A binder at this site has to cover exposed hydrophobic side chains while accommodating the charges that surround them. The target, an Asp23/Gls24 family envelope stress response protein from Marmoricola endophyticus, presents a tryptophan, a histidine and a leucine on its strands and a pair of leucines on a helix, all bordered by arginines and acidic residues. Every structure here is a computed model, and computation, not measurement, also decides whether a change helps binding, harms it or leaves it alone.

Target sequence: MAFRVHGVKETGPSYCRHVEGEALRRAVDAAMVPMVASLGGAGVLDAHWLPDRAGEPVVWLRVRTEIQRVELQAQAWLLPQVQVLLTRLSVPYAVIARLRLEVTSVEAEDDLLNG

Starting design, a 94-residue minibinder: SSDREELKRLIRRLRSFIEAIREAEESGGDLDDYFSPEEARTEAKPVVRKLVRLAKEDESAKRIVRFLVAEFLSALGRFVDDLDDLEDLYAELR

Computed backbone of the complex, before any changes:
């Protein structure tokens, strides 16, 4: 029996963005966990991603110390490895192709708060 | 400076929102008892706006604020679909 399908019509950019944005966000958020596990040897403690609305999507990596941040930020392999991991996790190519990578540290935030 | 003290206060406030979201997730998904994502979005918006404004004028804090806002939106976005206003504020920190 075919009930009227709940609510989804291909109308208005806002409605389409709502549905597609949620699915994309969930997929990328789920990818952060195995990515952090893969990068743990490089000192990565956690990661977050901000979906692109008006600019390039950014993946943030967090390490403990500023020395580790500087070292990791200098690694040319880092961005390609993140892109490969996201590809394996079925993140859409449009996100991966535009991706920027940023690194921060626990130490930097602690210094700001305690300074 | 008073701007630096305001920054610290707002950072701690935004971290308390992040902690509330995470605590709600750990309670087995019973978010409506202790946590309303829509109310969190509404209450956090002025905090994020002030953080963005102050961070534009304080380059030493800008990376930290960008990360913090990204962490908040990542956590909140698992429960709220419409974050356009907050993402626009984040984009001002480029």
């Amino acid at each position: 029996m075919a009930f009227r399908v709940h609510g989804v019509k291909e109308t208005g950019p806002s409605y389409c963005r709502h549905v597609e944005g949620e699915a994309l966000r969930r997929a990328v958020d789920a990818a952060m966990v195995p990515m952090v596990a893969s990068l743990g040897g490089a000192g990565v403690l956690d990661a977050h991603w901000l979906p692109d609305r008006a600019g390039e999507p950014v993946v943030w990596l967090r390490v403990r110390t500023e020395i580790q941040r500087v070292e990791l930020q200098a690694q040319a392999w880092l961005l390609p490895q993140v892109q490969v991991l996201l590809t394996r996790l079925s993140v859409p190519y449009a996100v991966i192709a535009r991706l920027r990578l940023e690194v921060t540290s626990v130490e930097a935030e602690d210094d700001l708060l305690n300074g | 400076s008073s701007d630096r003290e305001e920054l610290k206060r707002l950072i701690r406030r935004l971290r308390s929102f992040i902690e509330a979201i995470r605590e709600a997730e750990e309670s087995g998904g019973d978010l409506d008892d202790y946590f309303s994502p829509e109310e969190a979005r509404t209450e956090a918006k002025p905090v994020v706006r002030k953080l963005v404004r102050l961070a534009k004028e304080d380059e030493s804090a800008k990376r930290i604020v960008r990360f913090l806002v990204a962490e908040f939106l990542s956590a909140l976005g698992r429960f709220v679909d419409d974050l356009d206003d907050l993402e626009d504020l984040y984009a001002e920190l480029r």

The binder's helix 1 lies against target Glu109, Leu112 and Leu113. Helix 4 crosses the target's strands at His48, Leu50 and Trp60, and helix 5 reaches the loop bearing target Arg53. Each round modifies the reference, meaning the best design so far, and is compared with it. Changes carry forward only when they produce a new reference.

Round 1 makes R63H in helix 4, where the arginine rests against target Trp60, Arg69 and Thr104 and forms a salt bridge with Glu66. Predicted affinity holds about level. The histidine keeps Trp60 and Thr104 as neighbours and hydrogen-bonds to Thr104 and the Val103 backbone. These bonds, with relief from the like charge of Arg69, may offset the lost salt bridge.

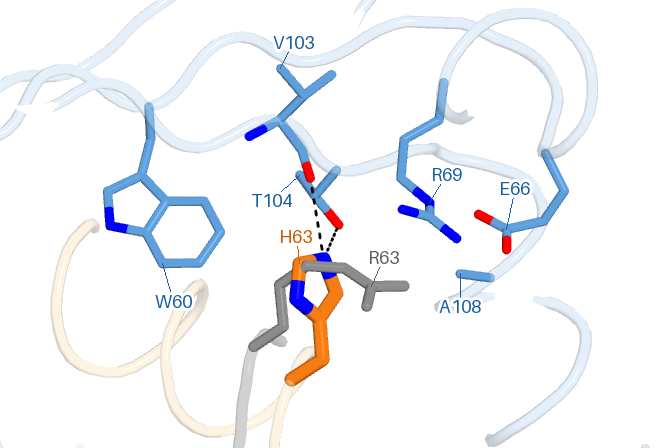
R63H beside target Trp60, Glu66, Val103 and Thr104, with the old side chain gray, the new one orange and target residues blue. In every panel, a dashed line is a polar contact in that particular model; the text follows the consensus of the predictions, so the two can differ.

In round 2, D84Y replaces a helix 5 aspartate that forms an ion pair with target Arg53. The design ranks about the same. The tyrosine only grazes target His18, while binder Arg94 gains a salt bridge to target Asp52. Either the original pair contributes little or the new one compensates.

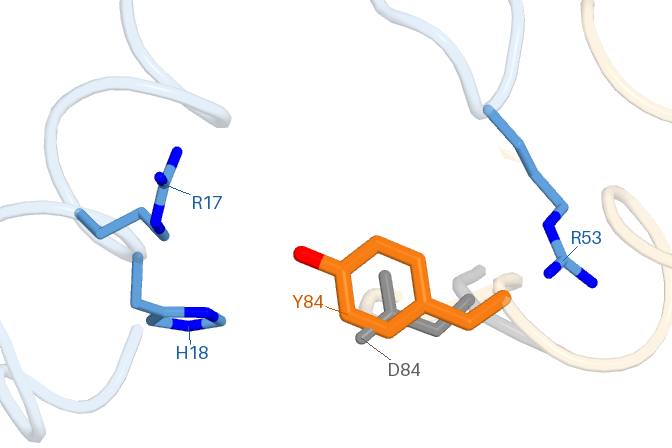
D84Y with target Arg17, His18 and Arg53.

Round 3 tests I11K, at a helix 1 isoleucine nestled against target Leu112 and Leu113. Predicted affinity falls sharply. Lysine still reaches both leucines, but the binder shifts, and its Arg12 and Arg63 lose their packing against target Leu113 and Thr104, respectively. The likely cost is placing a charge on a hydrophobic patch that offers it no partner.

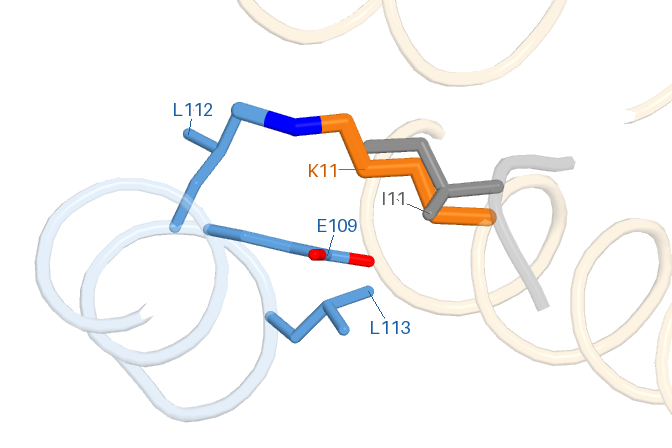
I11K with target Glu109, Leu112 and Leu113.

Round 4 brings R66K to helix 4, where the arginine lies on target Trp60 and pairs with Glu102, close to the positive Arg100. The ranking hardly moves. Lysine stays on Trp60 and near Arg100 but gives up the salt bridge, which suggests that pairing with Glu102 is dispensable.

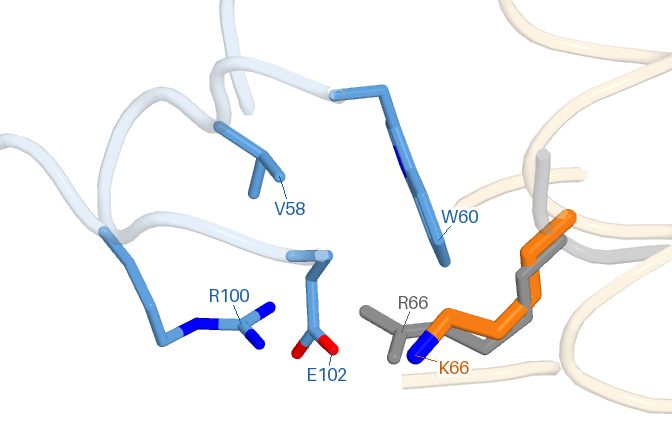
R66K with target Trp60, Arg100 and Glu102.

D84E, in round 5, lengthens the binder's acidic partner for target Arg53 by a methylene. Predicted binding is essentially unchanged. The glutamate keeps the salt bridge although the binder repositions. Together with the tyrosine result, this points to a permissive position.

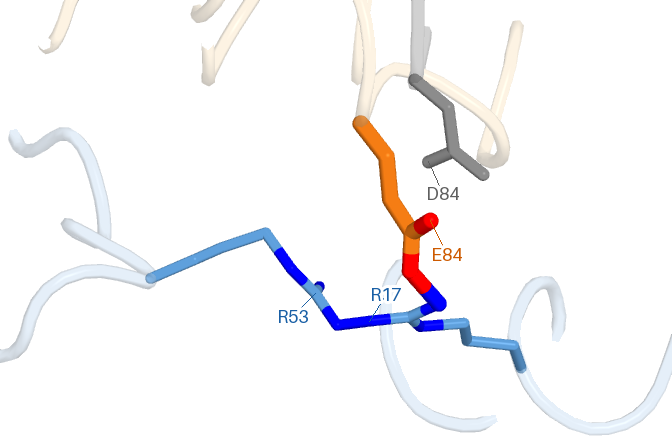
D84E with target Arg17 and Arg53.

Round 6 tries R63K on the binder arginine that spans target Trp60, Glu66, Arg69 and Thr104. It ranks roughly level with the reference. Lysine retains Trp60 and exchanges the Glu66 salt bridge for a hydrogen bond to the Val103 backbone, while binder Arg78 and Arg94 pair with target Asp29 and Glu56. As with histidine, other polar contacts seem able to stand in for the original.

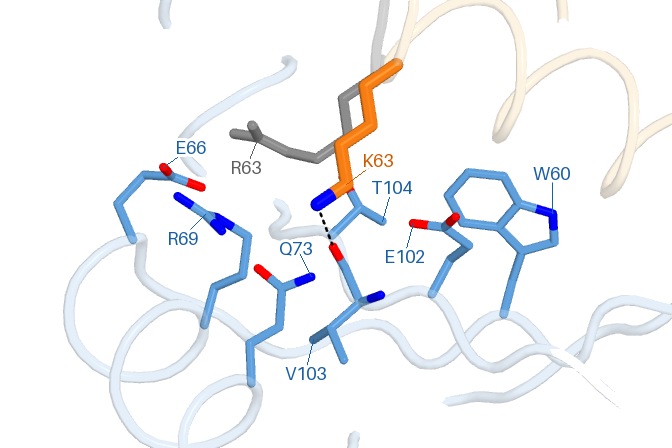
R63K with target Trp60, Glu66, Arg69 and Val103.

In round 7, A70K replaces a small helix 4 residue facing target Leu50 and Trp60. The change is predicted to weaken binding greatly. Lysine touches only Leu50, the binder moves, and the salt bridges from its Asp84 and Glu87 to target Arg53 and Arg25 disappear. A long, charged side chain probably fits poorly in this close, nonpolar space, though size and charge are not tested separately.

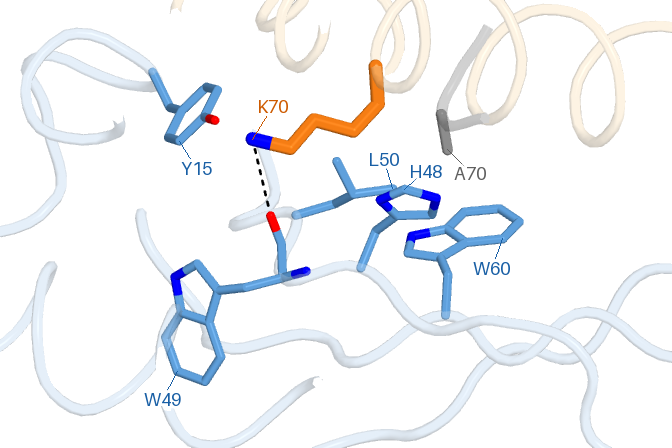
A70K with target His48, Leu50 and Trp60.

Round 8 combines K8F/F67L/Y90W. In helix 1, Lys8 touches target Leu113; in helix 4, Phe67 sits among target His48, Trp60, Arg62 and Thr104; and in helix 5, Tyr90 meets target Leu50 and hydrogen-bonds to Trp60. The combination ranks far worse. The binder cannot be placed reliably, so there are no new contacts to interpret. Removing the central phenylalanine ring is a plausible cause, but any of the changes could be responsible.

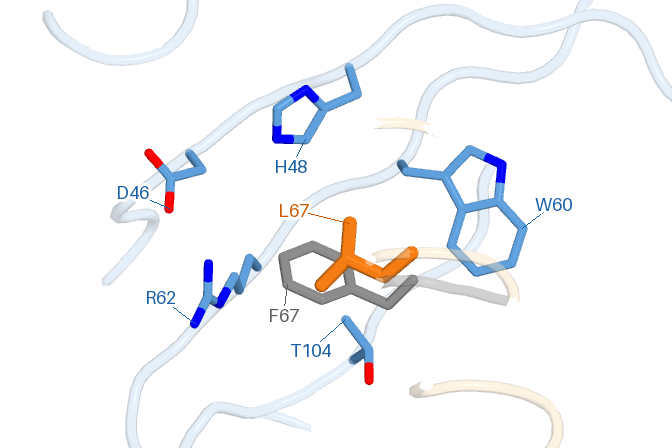
F67L with target His48, Trp60, Arg62 and Thr104.

Round 9 makes E87I in helix 5, where the glutamate pairs with target Arg25 and leans on Arg53. Predicted affinity rises, and this design becomes the reference. The isoleucine merely brushes target Pro51 and Asp52. Elsewhere, binder Arg63 gains a hydrogen bond to target Thr104, while binder Asp84 and Ala70 part from target Arg53 and Trp60. Removing a negative charge near Asp52 may help, but the contacts do not clearly explain the gain.

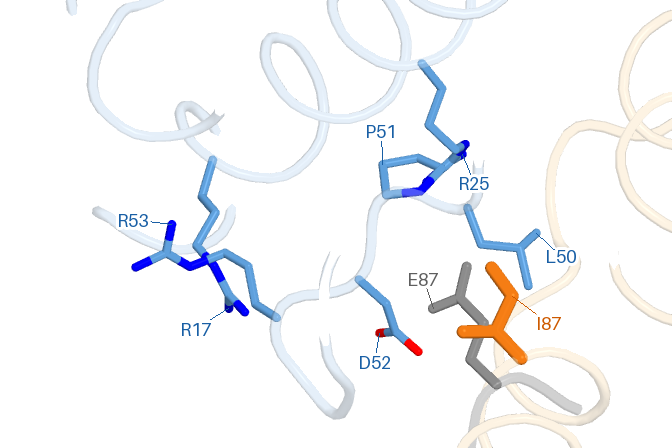
E87I with target Arg25, Pro51, Asp52 and Arg53.

R94W, in round 10, alters the binder's C-terminal residue, which in the reference pairs with target Glu56 and lies near Arg100. The design ranks worse. Tryptophan spreads over target Asp52, Arg53, Val58, Trp60 and Glu102, but the binder shifts and its Arg63 loses hold of target Thr104. The added packing apparently fails to repay the lost salt bridge and the disturbance elsewhere.

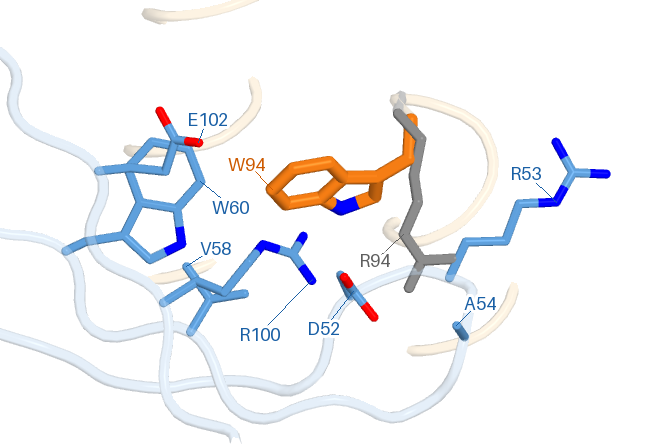
R94W with target Asp52, Arg53, Val58, Trp60 and Glu102.

Round 11 introduces R63F, at a binder arginine that now hydrogen-bonds to target Thr104 as well as pairing with Glu66 and touching Trp60 and Arg69. Predicted affinity falls. Phenylalanine lies against Trp60, Val103 and Thr104 without any polar bond. Arginine, histidine and lysine each make such a bond, so packing alone seems insufficient here.

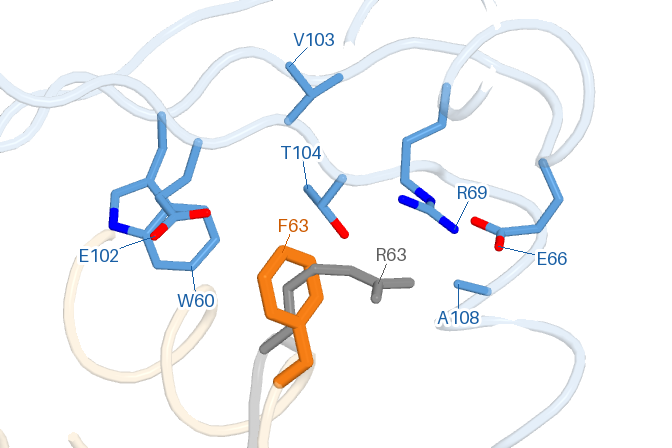
R63F with target Trp60, Glu66, Val103 and Thr104.

Round 12 applies R4L/R63Y/S74H. Besides binder Arg63, with its bonds to target Glu66 and Thr104, this affects helix 1 Arg4, which touches target Leu112, and helix 4 Ser74, which meets target His48 and hydrogen-bonds to Asp29. Together they are predicted to weaken binding severely. In a shifted complex, the leucine scarcely reaches Leu112 and the histidine keeps the serine's partners. The tyrosine bonds to Glu66 and contacts Arg69, Thr104 and Ala108, but leaves Trp60. Poorer coverage of Leu112 and Trp60 may matter, although no change can be singled out.

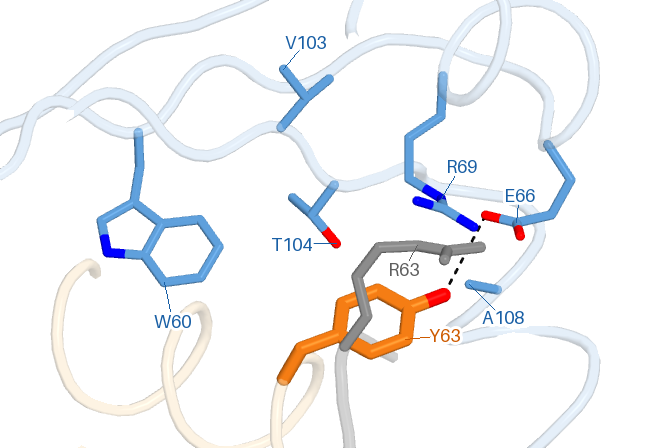
R63Y with target Trp60, Glu66, Arg69, Thr104 and Ala108.

Round 13 combines R49K/E59P/R66L. Binder Arg49 in helix 3 and Glu59 in helix 4 have no persistent contact with the target, whereas Arg66 lies on target Trp60 near Arg100 and pairs with Glu102. The design ranks better and becomes the reference, adding all three changes to E87I. Lys49 and Pro59 remain out of contact, Leu66 rests on Trp60, and binder Asp84 and Ile87 now both engage target Arg53. Leucine may help by covering the indole without repelling Arg100, and proline may stiffen the beginning of its helix, but their contributions cannot be separated.

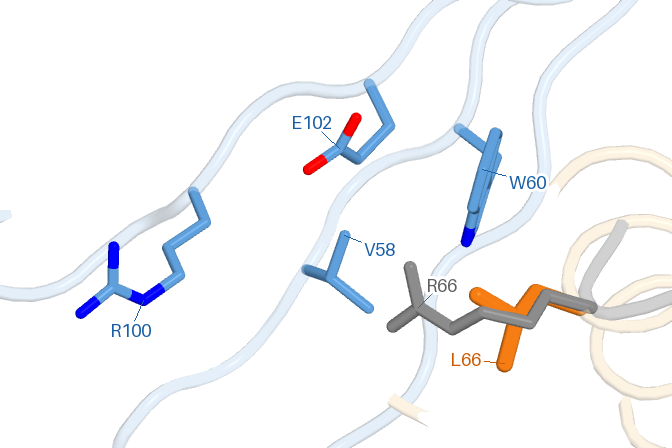
R66L with target Val58, Trp60, Arg100 and Glu102.

In round 14, Y90H replaces the helix 5 tyrosine that covers target Leu50 and Val58 and hydrogen-bonds to Trp60. Predicted affinity falls. Histidine touches Leu50 and Trp60 but loses Val58 and the hydrogen bond, and binder Arg63 also leaves Trp60. Although helix 4 picks up other contacts, the smaller ring probably cannot replace the tyrosine's reach and hydroxyl group.

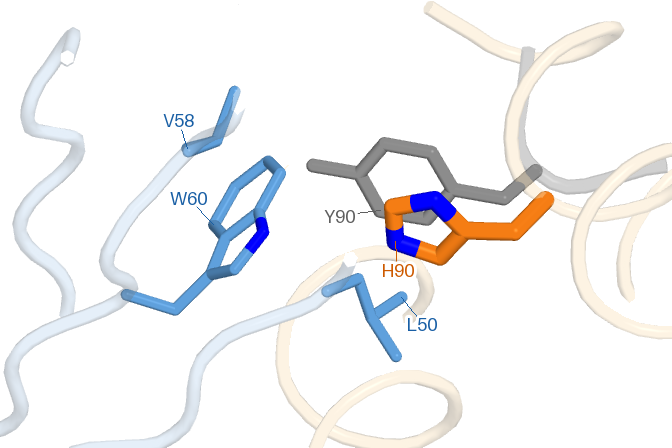
Y90H with target Leu50, Val58 and Trp60.

Round 15 reverses a charge with R13E, at a helix 1 position with no lasting target contact. The ranking stays much the same. Glutamate finds no partner either, consistent with a side chain outside the interface.

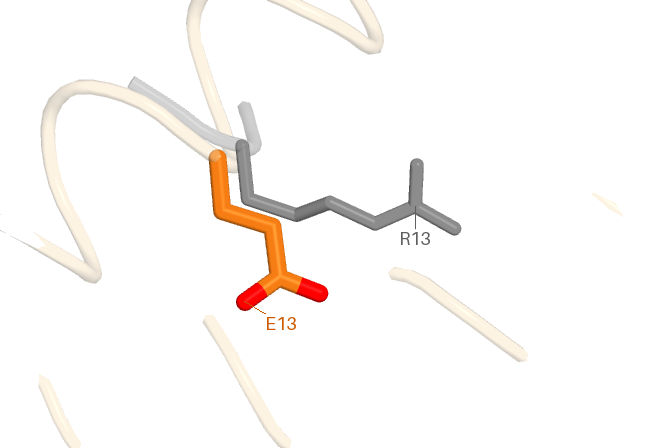
R13E, with no target residue near enough to draw.

Round 16 tests R12F/R63L/L73N. In helix 1, Arg12 lies against target Leu113 and hydrogen-bonds to its backbone; in helix 4, Arg63 bonds to target Glu66 and Thr104, and Leu73 meets target Leu50. Predicted affinity falls steeply. The binder moves, leaving the phenylalanine without a stable contact, the new leucine touching only Trp60, and the asparagine against Leu50. Lost polar bonds and an amide on a hydrophobic surface could all contribute.

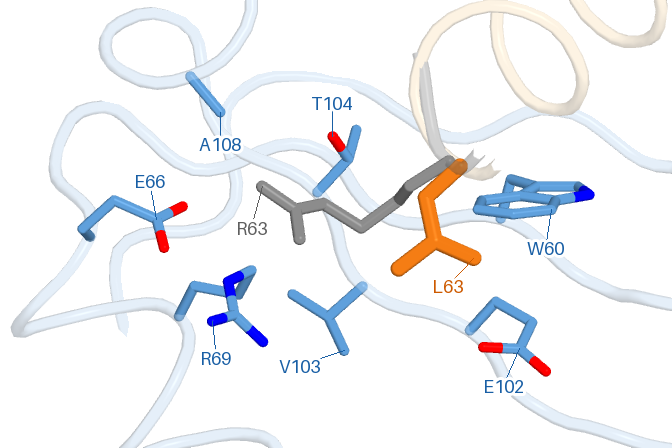
R63L with target Trp60, Glu66, Arg69 and Thr104.

G29E, in round 17, adds a side chain at a binder loop glycine that has no regular contact with the target. Predicted affinity is about the same. The glutamate also stays clear, which probably explains the lack of effect.

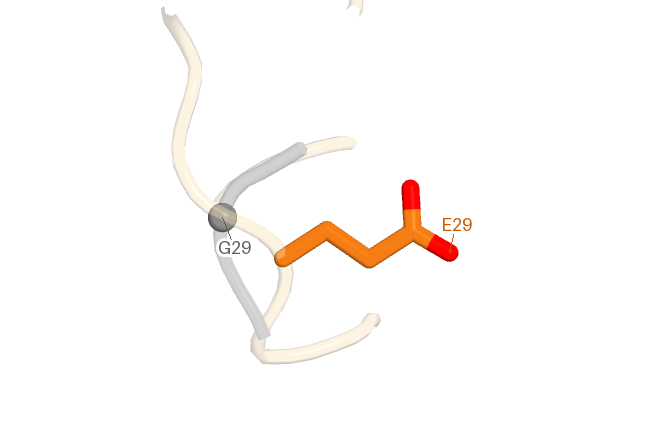
G29E, with no target residue within drawing range.

Round 18 makes D82W in the binder loop before helix 5, where the aspartate touches target His18. The change is predicted to weaken binding. Tryptophan settles on no target residue, the binder shifts, and the backbone of its Val80 loses a hydrogen bond to target Arg25. The bulky ring may disturb the loop while supplying nothing in return.

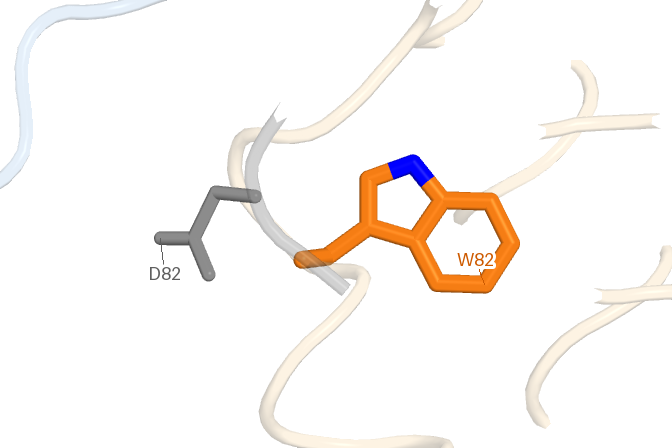
D82W, with the old binder overlaid on the new pose and no target residue close enough to draw.

The best design is the reference from round 13, which carries R49K/E59P/R66L/E87I. It ranks far better than the start, and its interface is modelled with confidence.

Final sequence: SSDREELKRLIRRLRSFIEAIREAEESGGDLDDYFSPEEARTEAKPVVKKLVRLAKEDPSAKRIVLFLVAEFLSALGRFVDDLDDLIDLYAELR

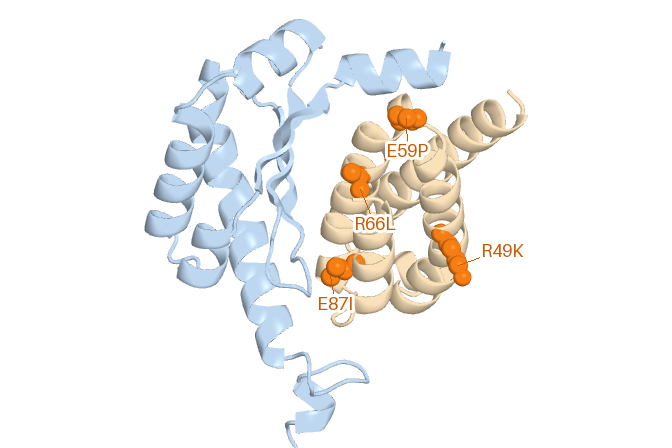
The whole final complex, with the target pale blue, the binder pale orange and side chains that differ from the start as orange spheres.

The predictions favor nonpolar coverage of both hydrophobic patches. On the target's helix, binder Ile11 covers Leu112 and Leu113, with Ile64 alongside, while binder Arg12 bonds to the Leu113 backbone and Arg15 pairs with target Glu109. Over the target's strands, the favored design centres Phe67 among Leu66, Leu73 and a small Ala70, and uses Tyr90 to span target Leu50 and Val58 while bonding to Trp60. Single changes support the choices at binder positions 11, 70 and 90; the others rest on combined changes or modelled contacts alone.

At the polar rim, binder position 63 fares best with arginine, lysine or histidine, each of which touches target Trp60 while making a polar bond nearby. Isoleucine is preferred to glutamate at binder position 87, and the salt bridges from positions 66 and 84 appear expendable. The predictions argue against lysine at binder positions 11 and 70, a purely hydrophobic residue at 63, histidine at 90, and tryptophan at 82 or 94, where the large ring comes with a displaced binder whether or not it finds contacts of its own.